# Designing a nanobody against a tautomerase family protein

The target was a tautomerase family protein from Oscillospiraceae, possibly a single domain of it, and the binder was a nanobody (VHH).

Target sequence: MPIITVSYEKGQFTGDGQALLHGVREALTAAFSLPPDDVFTLLRVYEPEYVRFPKGQETSILVEVSCFSGRSAEQKERFFQLAARAVTDVGGDAEHMLAVVHDITMENWGVWGGQSAKKAFAPK

Starting nanobody: EVKLVESGGGLVQPGGSLRLSCAASGSILYLVVMGWYRQTPGKQRDLVADIEYDGTTDYGDSVKGRFTISRDNTKNTVYLQMNSLKPEDTAVYYCYGIDDRSKTYWGQGTQVTVSS

Co-folded model of the target and the binder:
Amino acid sequence: MPIITVSYEKGQFTGDGQALLHGVREALTAAFSLPPDDVFTLLRVYEPEYVRFPKGQETSILVEVSCFSGRSAEQKERFFQLAARAVTDVGGDAEHMLAVVHDITMENWGVWGGQSAKKAFAPK
Amino acid sequence: EVKLVESGGGLVQPGGSLRLSCAASGSILYLVVMGWYRQTPGKQRDLVADIEYDGTTDYGDSVKGRFTISRDNTKNTVYLQMNSLKPEDTAVYYCYGIDDRSKTYWGQGTQVTVSS
């Protein structure tokens, strides 16, 4: 049930945004051993007036993942490597990718009409 | 397949203590939540305690302050320290776990009996 958000400024990445999103999804599912159908994906393309990346910072593509806690440092490192390859494969600049993984406990997820995921998935 | 194996149950006097353990084993093992339910005959299972991978805990009202749950993520093991035991704590205690695909697993249960 992870959530992937890929963000960039219009004009800073000019490749196929859907291909990028697909490649990052494949990177996560491989690194975290997840089925592709378990992953939410969002593409956010900002007009320049709505985004400011730090000056002198090499970030042109932002990748954020929200997932249940417990993935190892090695799994996350694998994801970063595969995501960078996905960026390169679609003509992006992997040296200017920033990737962030948010570990979120199950009680902080709301599902099924407003239930805590921990309670909703708890034994019945 | 994931297998949960409980240990540490038994007979204890009122006011006594027991420590339960539950080890998870099997291929592709990662449990986001681990914990314990208990059941008395003819009743539904009630939450005793659970613990998230980062150590965040939740307790049933009747056991707060007496029971302590902990986990060792390197061993995929959850522990329940039960202090100040009362006859009302007599039940079968079931370990459970929820994986990263939101699938729930149960142990086979261990009997805890609190009586003179």

The site consisted mostly of loops. On the target, the starting nanobody covered P35 and D38, the stretch from F68 to R71, T105 to E107, and K118, F121 and P123 near the C terminus. Residues are numbered sequentially along each chain, without an antibody numbering scheme.

All structures and binding effects described here were computed, and none was measured. Each design was made from the best design so far and compared with it.

## 1. Y53F

Y53F, in CDR2, left predicted binding about the same and was not kept. Phenylalanine lay against the target's S69 and G70 just as tyrosine had, suggesting that the hydroxyl contributed little.

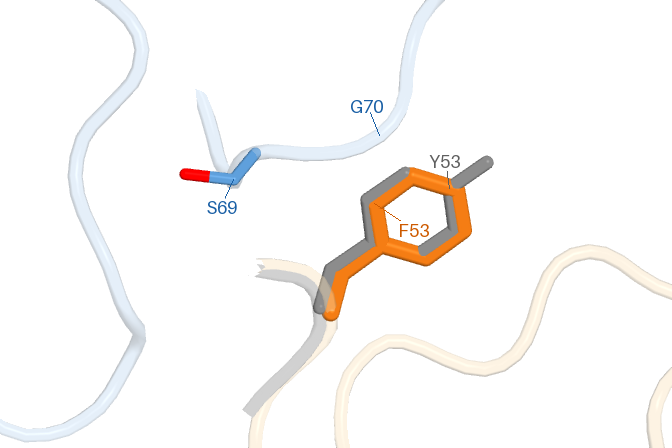
Y53F is shown beside S69 and G70, with the old side chain in gray, the new one in orange and target residues in blue. Throughout, dashed lines are the polar contacts of just the one model drawn; a bond that most other predictions lack is treated as absent in the text.

## 2. D99R

The CDR3 edit D99R was predicted to impair binding. Aspartate had only grazed the target's M106, whereas arginine reached its P35, and the nanobody shifted. The binder's V33 and D50 lost contact with target K118, and its I98 left target M106. Those losses may have outweighed the new contact.

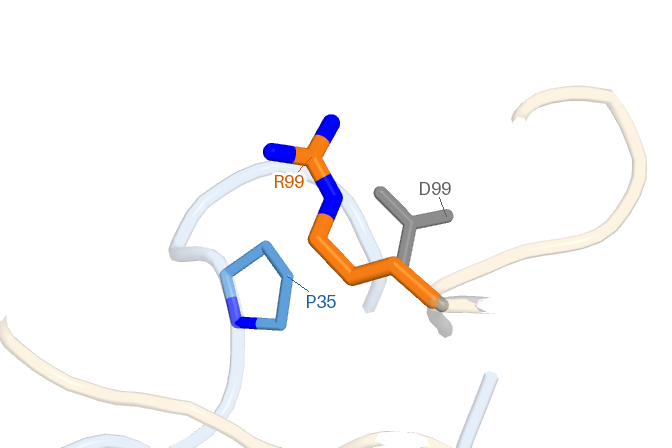
D99R is shown near target P35, with the old binder laid onto the new pose.

## 3. T56N

With T56N in CDR2, the design came out behind in the prediction. Threonine had lightly brushed the target's T105 and E107. Asparagine formed a hydrogen bond to E107, and the binder's E52 gained a salt bridge with target K118. These gains do not explain the result, but they show that extra polar contacts need not help.

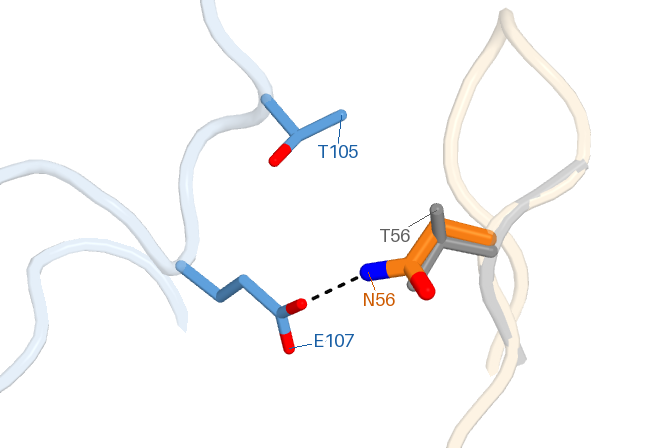
T56N is shown with the target's T105 and E107.

## 4. Y96E

Y96E, at the base of CDR3, made the nanobody less likely to bind, by the model. Tyrosine had rested against the target's P123, and with glutamate no reliable pose emerged. Aromatic rings stack well on proline, so a charged side chain was probably a poor substitute.

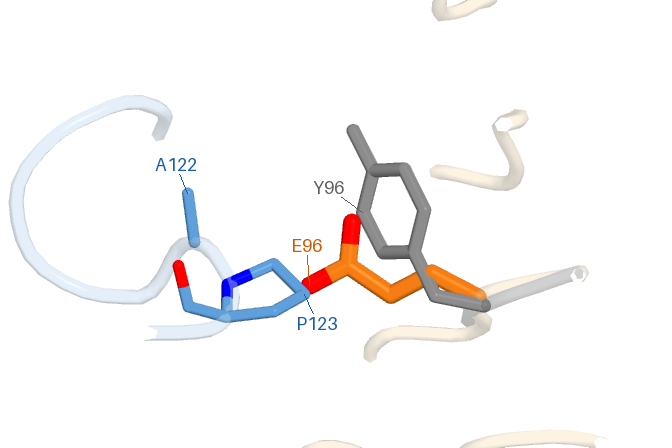
Y96E is shown near target A122 and P123, with the variant laid onto the earlier pose.

## 5. V33T

The design carrying V33T in CDR1 was predicted to bind worse. Valine had touched the target's M106 and K118, while the threonine variant could not be placed with confidence. The two side chains are nearly the same shape, which points to the polar hydroxyl as unwelcome beside methionine.

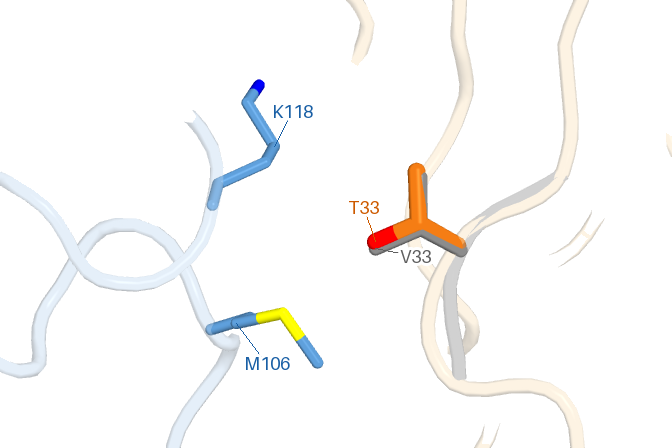
V33T is shown near target M106 and K118, with the variant laid onto the earlier pose.

## 6. D99E

D99E came out behind in the prediction. Glutamate kept the negative charge but lost the faint touch on target M106 and found no stable partner. The binder's E52 gained a salt bridge to target K118, and its R101 reached target F121. However, its V33 and D50 left K118, and its D100 fitted less closely against target R71. The cost seemed to be indirect.

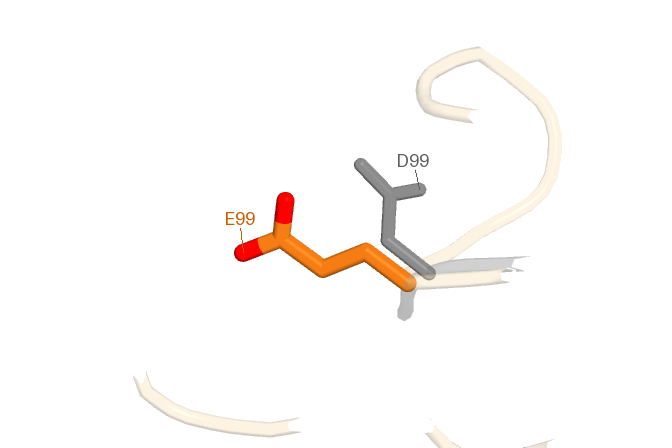
D99E is shown alone, as no target residue was close enough to draw.

## 7. D100N

Predicted binding was worse with D100N in CDR3. Aspartate had both lain against the target's R71 and formed a salt bridge with it. Asparagine, similar in size but neutral, kept the contact without the bridge, suggesting that the charge mattered.

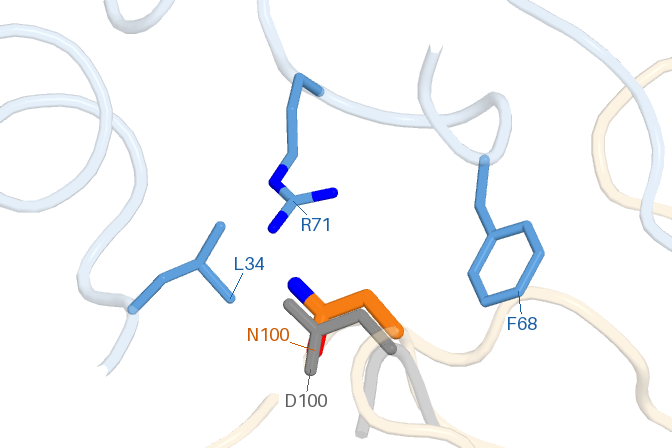
D100N is shown with the target's L34, F68 and R71.

## 8. I98A

I98A, also in CDR3, left the nanobody less likely to bind, by the model. Isoleucine had sat against the target's M106 and F121, and the alanine variant had no dependable pose. A lone methyl group was probably too small to cover this hydrophobic patch.

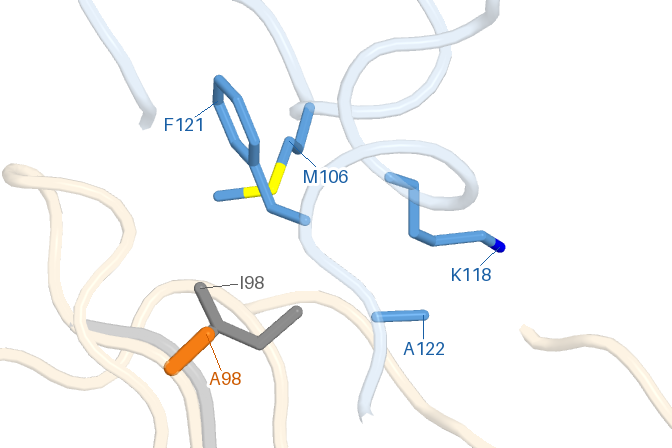
I98A is shown near target M106, K118, F121 and A122, with the variant laid onto the earlier pose.

## 9. D100S

D100S was predicted to impair binding. Serine only skimmed the target's F68 and R71, giving up both the close fit and the salt bridge of aspartate. As with asparagine, a neutral polar group appeared unable to replace the charge facing R71.

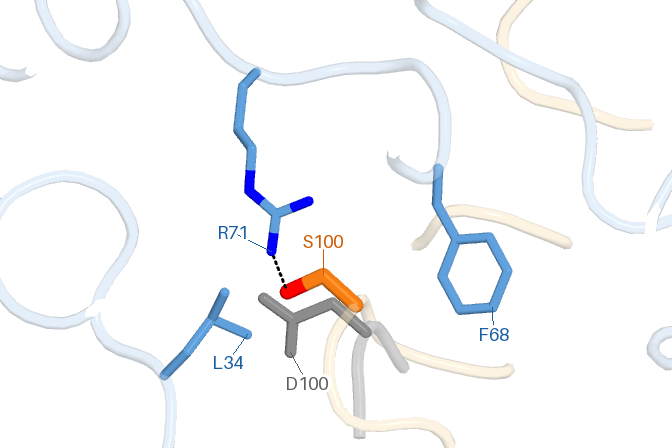
D100S is shown with the target's L34, F68 and R71.

## 10. Y53L

Y53L was predicted to improve binding, and this became the best design so far. Where tyrosine had covered the target's S69 and G70, leucine met G70 and R71, and the nanobody moved to a new pose.

The binder's E52 gained a salt bridge with target K118, its D54 met target S69, and its I98 reached target P123. In exchange, its V32 left target M106, and its V33 and D50 left K118. The smaller, branched side chain may have let CDR2 settle against the loop in a way that a flat ring did not.

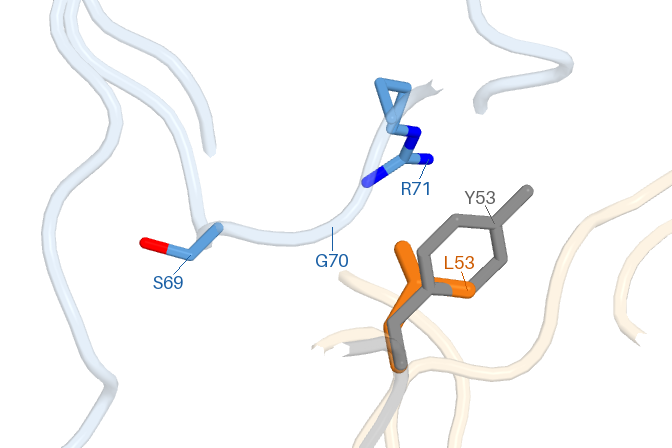
Y53L is shown with target S69, G70 and R71, with the old binder laid onto the new pose.

## 11. S102A

Adding S102A in CDR3 made the nanobody more likely to bind, by the model, and the edit was carried forward with Y53L. Serine and alanine both touched the target's W112 and F121. With the partners unchanged, the likely explanation was chemical: a methyl group suits two aromatic neighbors better than a hydroxyl, which is costly to pull out of water.

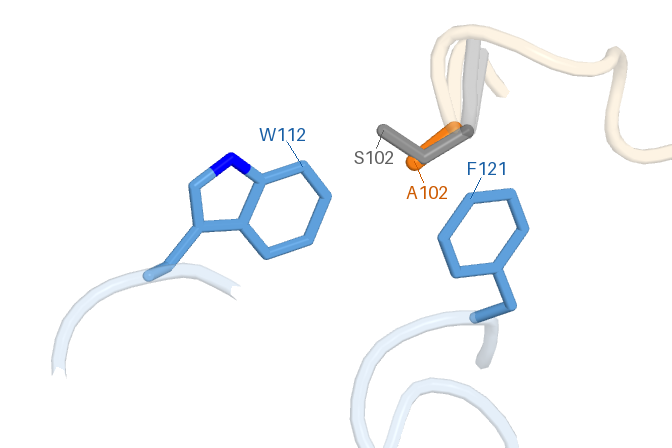
S102A is shown with the target's W112 and F121.

## 12. V33L

The V33L design was predicted to bind worse. Valine had fitted against the target's M106, but leucine, though larger, made only slight contact with it. Taken with V33T, this suggested that the position needed valine's compact shape as well as its nonpolar character.

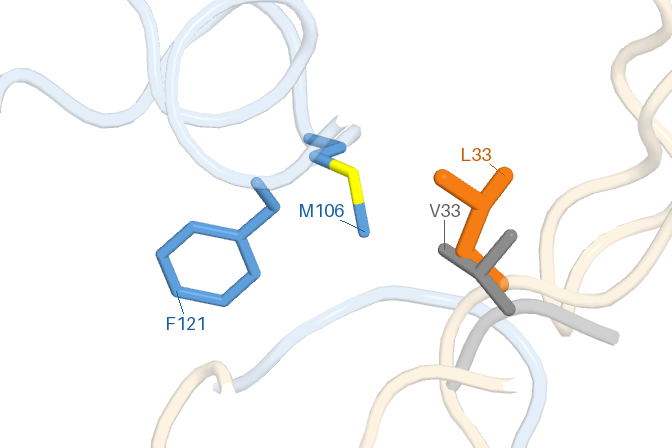
V33L is shown with the target's M106 and F121.

## 13. L53Q

L53Q came out far behind in the prediction. Leucine had lain against the target's G70 and R71, whereas the glutamine variant found no convincing pose. A polar amide probably could not replace leucine's nonpolar contact with that loop.

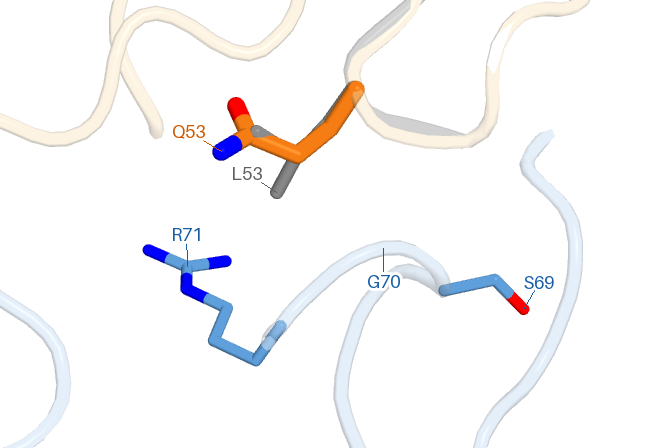
L53Q is shown near target S69, G70 and R71, with the variant laid onto the earlier pose.

## 14. Y30T

With Y30T in CDR1, the nanobody was predicted to bind better, and the edit joined Y53L and S102A in the best design so far. By this stage, tyrosine had been touching the target's S33 and Q75, with a hydrogen bond to Q75 and a backbone-to-backbone hydrogen bond with S33.

Threonine kept that backbone bond and gave up Q75, but it bonded to the backbone of target F32 and touched target R71. The binder's V32 also regained target M106, and its D100 met target P35. A short polar side chain apparently suited the exposed backbone here.

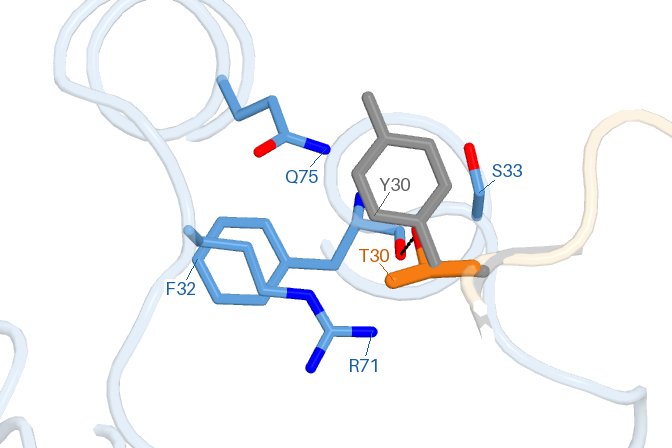
Y30T is shown with the target's F32, S33, R71 and Q75.

## 15. D99L

D99L was predicted to impair binding. Aspartate had faintly touched the target's P35 and F121, and leucine grazed only P35. The binder's Y37 gained a hydrogen bond to the backbone of target P123, but its T30, V32 and I98 lost their links to target F32, F121 and A122, respectively. Since positive, negative and nonpolar replacements had all fallen behind, D99 may have helped to shape CDR3.

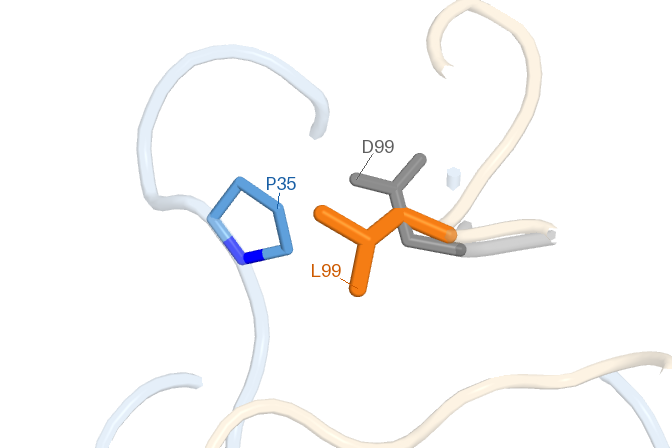
D99L is shown with the target's P35.

## 16. L53F

L53F made the nanobody far less likely to bind, by the model. Phenylalanine traded leucine's contact with target R71 for S69 while keeping G70, and the pose shifted. Contacts like those at the start returned, with the binder's T30 on target G70 and its V33 and D50 on target K118.

Meanwhile, the binder's I28 and T30 lost hydrogen bonds to target S33 and F32, and its L29 left target P35. Phenylalanine had been neutral in design 1, so the ring seemed compatible with the original pose but not with the newer one.

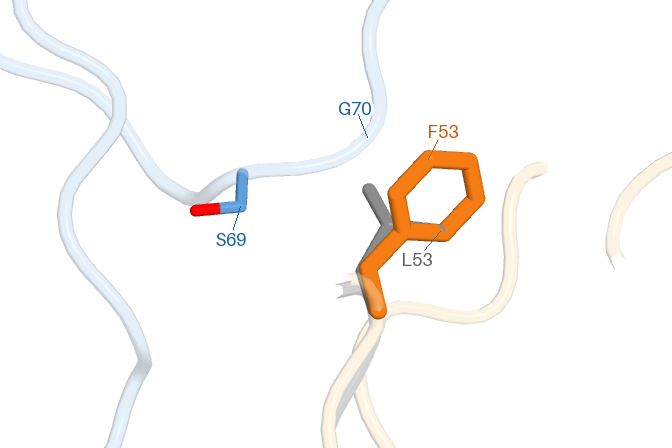
L53F is shown with target S69 and G70, with the old binder laid onto the new pose.

## 17. L29V

The CDR1 edit L29V came out about level in the prediction and was not kept. Leucine had touched the target's L34 and P35, while the shorter valine reached only P35. The L34 contact therefore seemed dispensable.

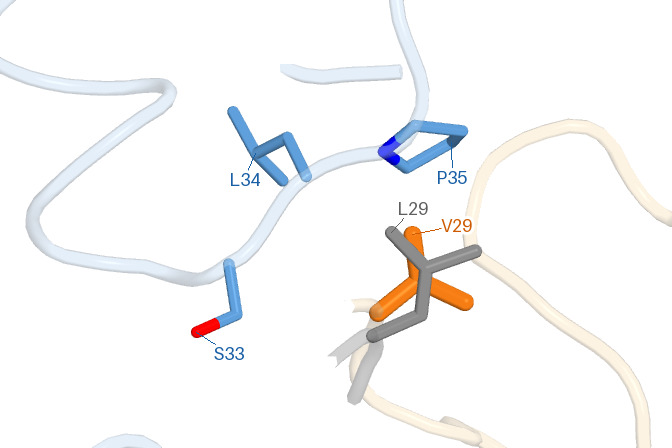
L29V is shown with the target's S33, L34 and P35.

## 18. L53Q

L53Q, this time in the presence of T30, was predicted to bind far worse. Leucine's fit against target G70 and R71 again gave way to an uncertain pose. The additional CDR1 contacts evidently did not compensate for a polar group here.

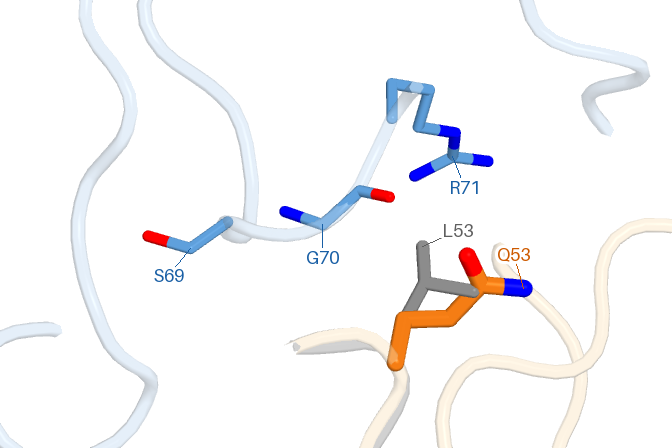
L53Q is shown near target S69, G70 and R71, with the variant laid onto the earlier pose.

## 19. L53K

With L53K, the design fell far behind in the prediction. Lysine replaced the leucine lying against target G70 and R71, and the model could not position the nanobody reliably. Besides losing a branched nonpolar group, the edit put a positive charge near arginine, which may have added repulsion.

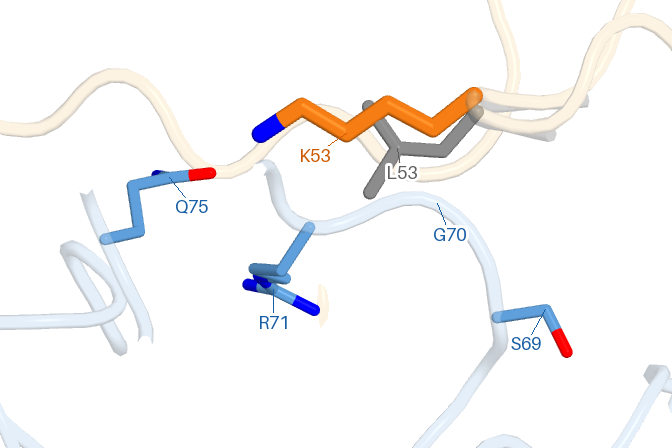
L53K is shown near target S69, G70, R71 and Q75, with the variant laid onto the earlier pose.

## The final design

The best overall was design 14, carrying Y30T/Y53L/S102A. It was predicted to bind far better than the starting nanobody, and its interface was modelled with confidence.

Final nanobody: EVKLVESGGGLVQPGGSLRLSCAASGSILTLVVMGWYRQTPGKQRDLVADIELDGTTDYGDSVKGRFTISRDNTKNTVYLQMNSLKPEDTAVYYCYGIDDRAKTYWGQGTQVTVSS

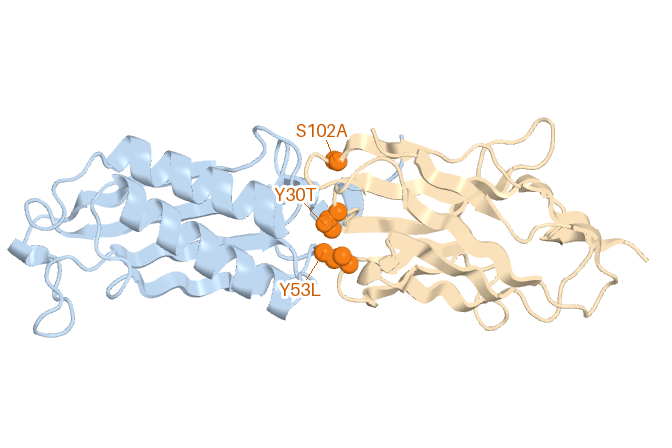
The final complex is shown with the target in pale blue, the binder in pale orange and side chains that differ from the start as orange spheres.

## What this target wants from a binder

The predictions favored nonpolar side chains of the right shape: on the binder, leucine at 53 against target G70 and R71, valine at 33 against target M106, isoleucine at 98 along target F121 to P123, and alanine at 102 beside target W112 and F121. The binder's Y96 supplied an aromatic face for target P123, and either leucine or valine served at binder position 29, beside target P35.

Among polar residues, they favored threonine at binder position 30, bonded to the target backbone at F32 and S33, and aspartate at 100, paired with target R71. The binder's E52 also paired with target K118, though no edit tested its contribution.

The predictions argued against glutamine, lysine or an aromatic ring in place of the binder's L53, a polar or larger residue at 33, a charge at 96, a small residue at 98 and a neutral one at 100. They also favored leaving the binder's T56 and D99 alone, although both barely reached the target.